Client: I have a nanobody, numbered sequentially along its chain, against an HTH araC/xylS-type domain-containing protein from Bacillota.

The target is: MLGEAVYIIQNQYSENLTLDDVARQVFISPYYLSHLFREELGVTFLEYLTRIRMEEAKRLLCDRSLTILDISARVGYEDPSYFSKVFKKNTGVSPNQYRK

The starting design is: QVQLVESGGRLVQTGGSLRLSCAASGDTSNTLRIGWFRQAPGKEREFVAAIGVSDGSTYYADSVAGRFTISRDNAKNTVALQMNSLKPEDTAIYYCAAYVRLSSTGFGTYWGQGTQVTVSS

Co-folded model of the target and the binder:
């Protein structure tokens, strides 16, 4: 059950994906899905989604032909300034510092 | 392939009860959950209830919890939705759906044709 939800997140993280969207796709309640993330992974849905997005951002930052704006959009953030704040909170450095 | 045929939708009065049935046929060996969704005019299709085929676990939307009960009859390969304390906002086309494993990493959904439920004041 949690593996089904994780599969969806791994394939849809770049979209505007909500807990309710994932729960609907796997035929369970959002309440139950939230419980699964907390109990089995120790994180919220949003924390898990952010982790997946940040791991992909790190990979994309190795490609210097991509701008920060491009990377932000590809990992599901419309606002590159907000993306940079989340990235720094997650990794300790800005996206530009990370790629150096 | 899974084929799903709903029955039991009709007009009922507020406060009444209704039982929907879903007959599943074809290759059901990879079906994980069978459930019900509903769609009112001008609204998105929403989750109502589901039951796990192997473990019998049940799941309900908050809007129907305590009023609706999903059950499965393995001998008849049918899934039922008992709807009690019906309200006008329960008016919708109710769809049976099956969530299935298509491959080691792939999943899919089969849909029935829908059955109309109308709750009058």
């Amino acid at each position: 059950m949690l593996g089904e939800a994780v599969y969806i997140i791994q394939n849809q993280y770049s979209e505007n994906l909500t807990l309710d969207d994932v729960a609907r796709q796997v035929f369970i309640s959002p309440y139950y899905l939230s419980h699964l993330f907390r109990e089995e992974l120790g994180v919220t849905f949003l924390e898990y989604l952010t982790r997946i997005r940040m791991e992909e951002a790190k990979r994309l930052l190795c490609d210097r032909s991509l701008t920060i704006l491009d990377i932000s959009a590809r990992v599901g953030y419309e606002d590159p300034s907000y993306f940079s704040k989340v990235f720094k909170k997650n990794t300790g450095v800005s996206p530009n510092q990370y790629r150096k | 392939q899974v084929q799903l045929v709903e029955s039991g939708g009709r007009l009922v009065q507020t406060g009444g009860s209704l039982r929907l049935s879903c007959a599943a046929s074809g290759d059901t060996s990879n079906t994980l959950r069978i459930g019900w969704f509903r769609q009112a005019p001008g609204k998105e299709r929403e989750f109502v209830a589901a039951i796990g085929v192997s473990d019998g676990s049940t799941y309900y939307a908050d809007s129907v919890a305590g009023r609706f009960t999903i059950s499965r009859d393995n001998a008849k390969n049918t899934v039922a939705l008992q709807m009690n304390s019906l309200k006008p906002e329960d008016t919708a086309i109710y769809y049976c759906a099956a969530y299935v494993r298509l491959s080691s990493t792939g999943f899919g959904t089969y849909w029935g044709q829908g059955t109309q439920v109308t709750v009058s004041s």

How does it sit?

Consultant: It gathers around target F27, a loop residue touched by binder R33, F37, F47, A50, A97, Y99 and T109. CDR2 reaches target M1, I28 and Y32, while CDR3 meets the helix carrying E4 and Y7. All structures and outcomes here are computed predictions, with no binding measurements behind them.

Client: What does R33→Y/Y99→W do? In CDR1, R33 forms a salt bridge with target E4, hydrogen-bonds to the V26 backbone and touches M1 and F27. In CDR3, Y99 lies against target V26 and F27.

Consultant: This mutant ranks far worse, with no reliable placement on the target. Losing the charge pair or crowding the site with tryptophan could each be responsible.

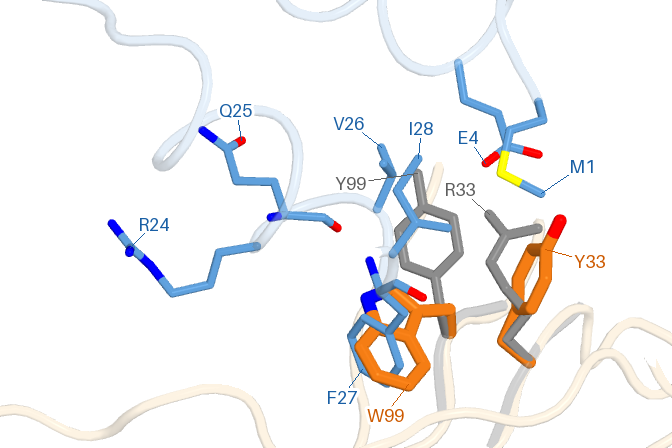
R33→Y/Y99→W overlaid on the earlier pose near target E4, V26 and F27, with old side chains gray, new ones orange and target residues blue. These views use one predicted model apiece and draw its polar contacts as dashes; the text follows the consensus of the predictions, so the two can differ.

Client: And L32→F/F107→M? Binder L32 only grazes target E4, while F107 rests on E4 and Y7.

Consultant: It is a much poorer predicted binder, and its position is uncertain. One edit adds a ring and the other removes one, so their effects are entangled.

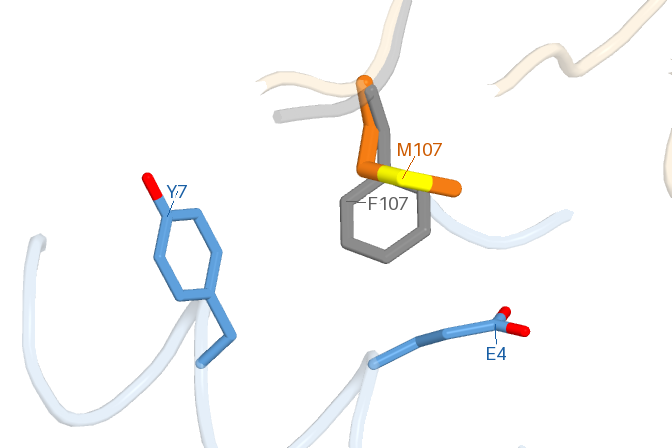
F107→M overlaid on the earlier pose, beside target E4 and Y7.

Client: What about S57→M/F107→Y? S57, in CDR2, has no lasting target contact, and F107 meets target E4 and Y7.

Consultant: The pair is predicted to boost binding and becomes the baseline. M57 reaches target Y32, Y107 keeps both neighbors, and binder R33 trades target M1 for I28. Methionine's longer nonpolar chain may add useful contact, though the new hydroxyl could also contribute.

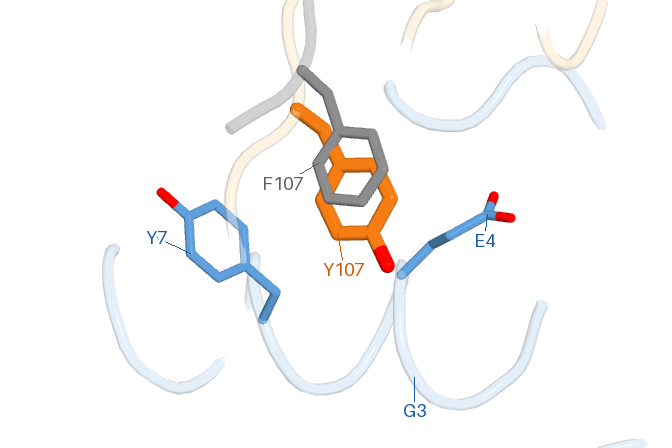
F107→Y beside target G3, E4 and Y7.

Client: From there, R33→P/Y107→F? R33 holds target E4, V26, F27 and I28, and Y107 touches E4 and Y7.

Consultant: That scores far below the baseline, without a dependable pose. Phenylalanine sat at 107 in the starting design, so I suspect proline, which lacks arginine's charge and constrains the backbone.

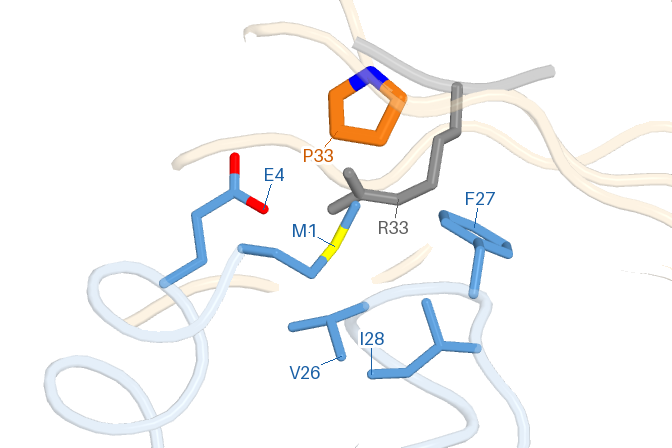
R33→P near target E4, V26, F27 and I28.

Client: Suppose R33→L alone replaces the arginine that pairs with target E4 and bonds to V26.

Consultant: It ranks far worse, and no clear binding mode emerges. Leucine offers nonpolar surface but neither polar interaction, which suggests those interactions anchor the binder.

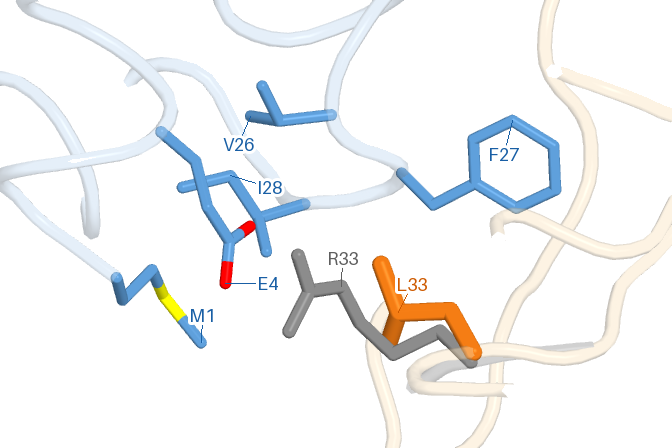
R33→L overlaid on the earlier pose, near target E4, V26 and F27.

Client: How does Y107→R fare, replacing the ring against target E4 and Y7?

Consultant: It scores below the baseline, and the arrangement is uncertain. A positive charge near E4 looks attractive, but a flexible arginine may fit this surface less well than a ring.

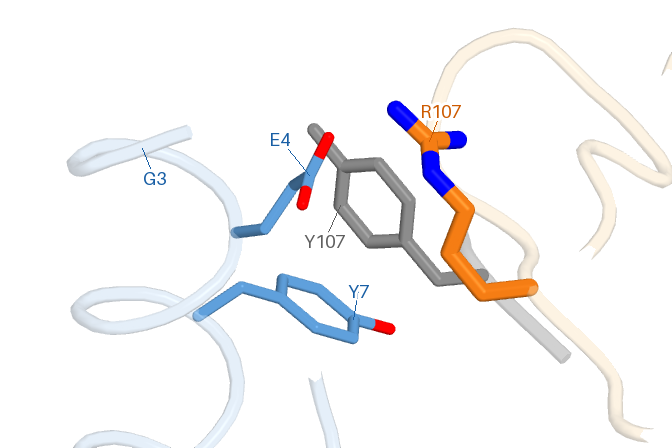
Y107→R beside target G3, E4 and Y7.

Client: And R33→M, at the residue linking target E4 and V26 while touching F27 and I28?

Consultant: The edit is predicted to diminish binding sharply, leaving no trustworthy pose. Methionine is long and flexible like arginine, so the missing charge and hydrogen-bond donors are the likely cause.

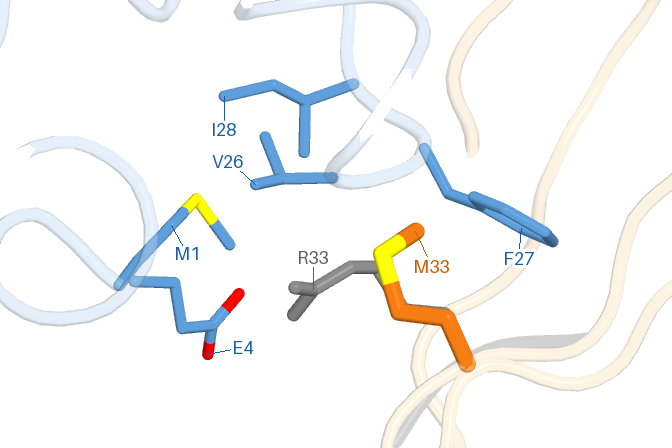
R33→M overlaid on the earlier pose, near target E4, V26 and F27.

Client: What of T105→Q in CDR3? In the baseline, T105 just brushes target Y7.

Consultant: It ranks about level, so the baseline stays. Glutamine also only skims Y7, suggesting this side chain lies at the edge of the interface.

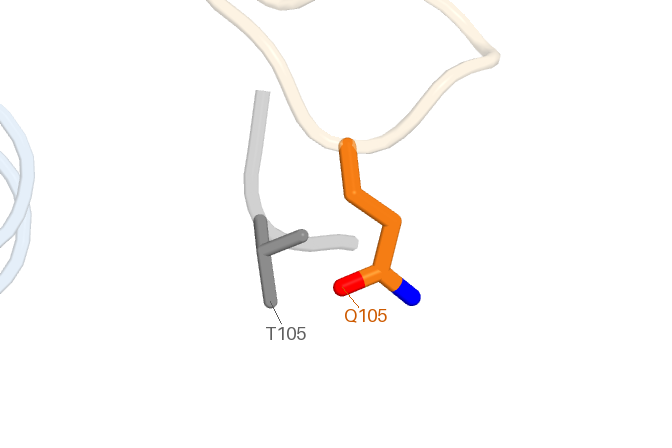
Close-up of the binder's T105→Q edit.

Client: What happens with L32→F by itself, where leucine scarcely meets target E4?

Consultant: This is a much poorer predicted binder that cannot be placed reliably. The edit could therefore account for the earlier L32→F/F107→M result. Its faint contact doesn't explain the loss; perhaps the ring disturbs CDR1 next to binder R33.

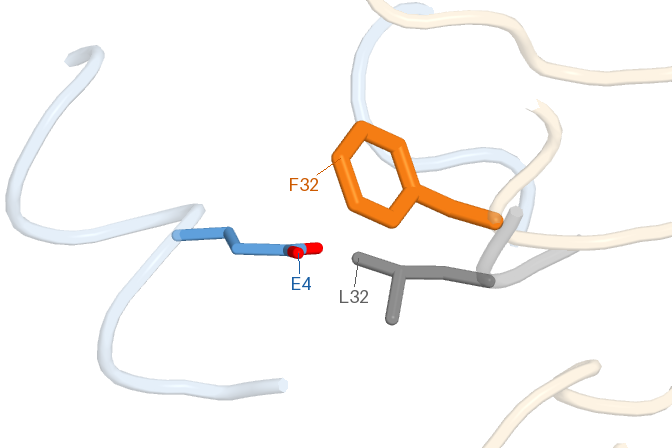
L32→F near target E4.

Client: And T105→V, again at the threonine grazing target Y7?

Consultant: Predicted binding is essentially unchanged, and the edit is not kept. V105 makes a backbone hydrogen bond to Y7, as threonine did in the starting design, so that bond needs no particular credit to valine's side chain.

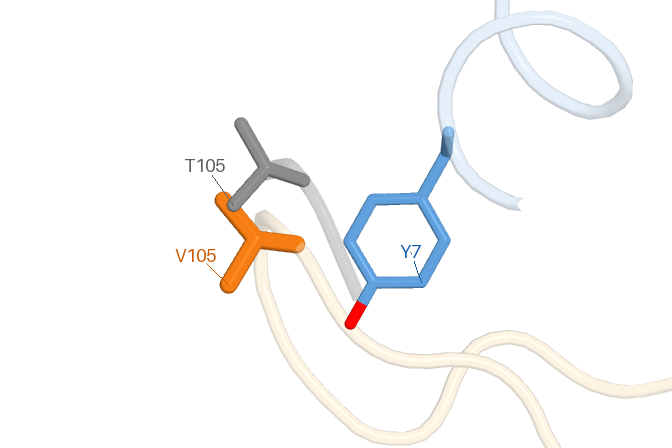
T105→V beside target Y7.

Client: Consider Y59→S/Y107→L. Y59, in CDR2, covers target M1, I28 and Y32, and Y107 leans on E4 and Y7.

Consultant: The mutant scores far below the baseline, with its placement in doubt. Both edits remove aromatic rings, probably costing packing, but I cannot apportion the loss.

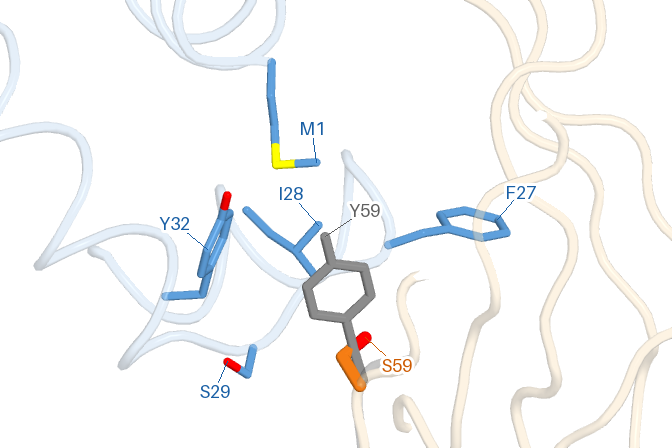
Y59→S overlaid on the earlier pose, near target M1, I28 and Y32.

Client: How about Y99→A/G106→H? Y99 now touches target E4, V26 and F27, while G106 barely reaches Y7.

Consultant: It ranks worse and lacks a convincing pose. Alanine may leave a gap beside F27, or histidine may strain a loop that needs glycine's flexibility.

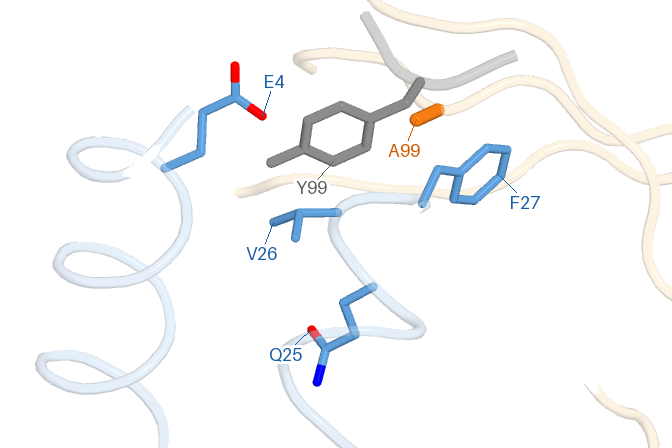
Y99→A near target E4, Q25, V26 and F27.

Client: What does Y59→F do to the ring lying on target M1, I28 and Y32?

Consultant: It gives a better predicted binder and is carried forward. F59 keeps the same partners, so the contacts alone don't explain the gain. Plausibly this largely nonpolar patch suits a ring without a hydroxyl.

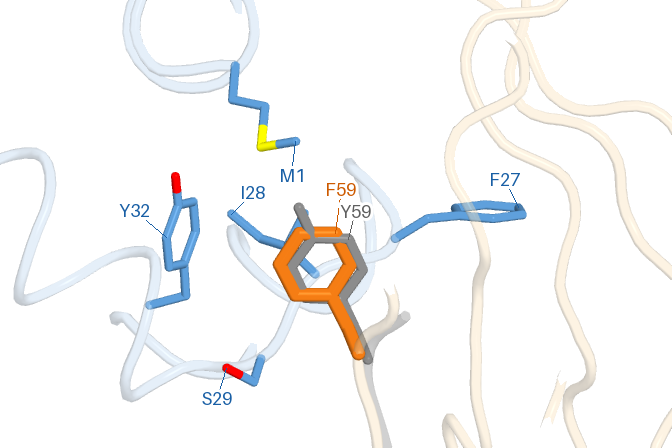
Y59→F near target M1, I28 and Y32.

Client: On that baseline, A50→S/G106→S? Binder A50 sits against target F27, and G106 skims Y7.

Consultant: Together they are predicted to diminish binding greatly, and the pose becomes unreliable. A hydroxyl may be unwelcome against F27, or the loop may need its glycine. Neither edit is isolated.

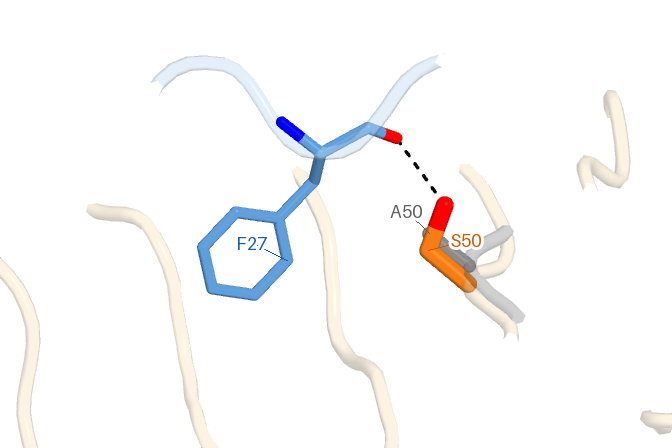
A50→S beside target F27.

Client: And F59→L, at the contact with target M1, I28 and Y32?

Consultant: It ranks far worse, with no well-defined pose. Leucine is nonpolar too, so this patch seems to need the breadth of a flat ring, which tyrosine and phenylalanine both supply.

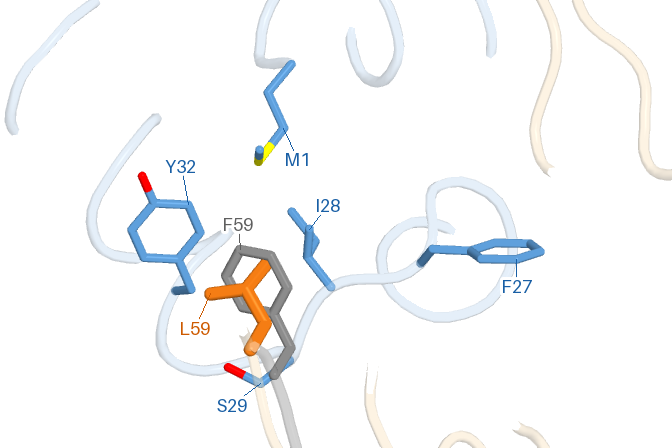
F59→L near target M1, I28 and Y32.

Client: What about Y107→H, where tyrosine contacts target E4 and Y7?

Consultant: It scores about even with the baseline, which stands. H107 only grazes E4 and no longer rests on Y7. A smaller ring seems acceptable, and that Y7 contact may be dispensable.

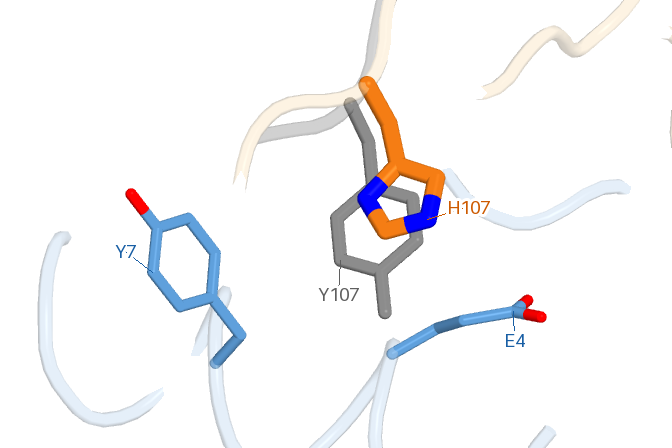
Y107→H beside target E4 and Y7.

Client: And Y99→F, at the ring against target E4, V26 and F27?

Consultant: It scores above the baseline and is kept. F99 retains those partners and adds target Q25. Without the hydroxyl, the ring may settle more closely against this stretch.

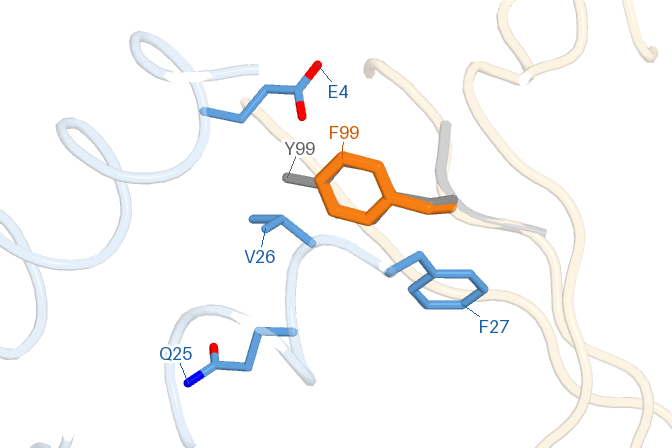
Y99→F near target E4, Q25, V26 and F27.

Client: Which design comes out best overall?

Consultant: The one carrying S57→M/Y59→F/Y99→F/F107→Y. It ranks far better than the start, and its predicted interface is confident.

Its sequence is: QVQLVESGGRLVQTGGSLRLSCAASGDTSNTLRIGWFRQAPGKEREFVAAIGVSDGMTFYADSVAGRFTISRDNAKNTVALQMNSLKPEDTAIYYCAAFVRLSSTGYGTYWGQGTQVTVSS

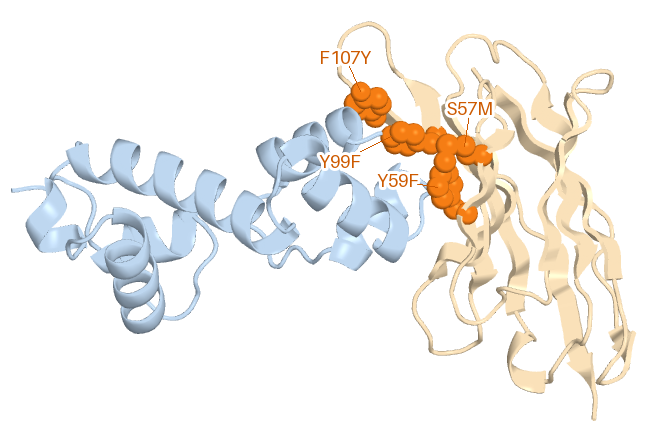
The final complex, with the target pale blue, the binder pale orange and side chains that differ from the start as orange spheres.

Client: So what does this target want from a binder?

Consultant: The predictions favor arginine at binder 33, pairing with target E4 and bonding to the V26 backbone, and a largely nonpolar cradle for target F27 built from binder F37, F47, A50, A97, F99 and T109. They prefer phenylalanine to tyrosine at 59, against target M1, I28 and Y32, and at 99, beside V26 and F27. A ring suits binder 107, with tyrosine and histidine comparable. Methionine at 57 reaches target Y32, although its gain comes only alongside F107→Y. Binder 105 tolerates threonine, glutamine or valine.

They disfavor uncharged replacements for binder R33, phenylalanine at 32, loss of the ring at 59 and arginine at 107. Changing binder A50 or G106 also looks risky, though that evidence comes only from paired edits.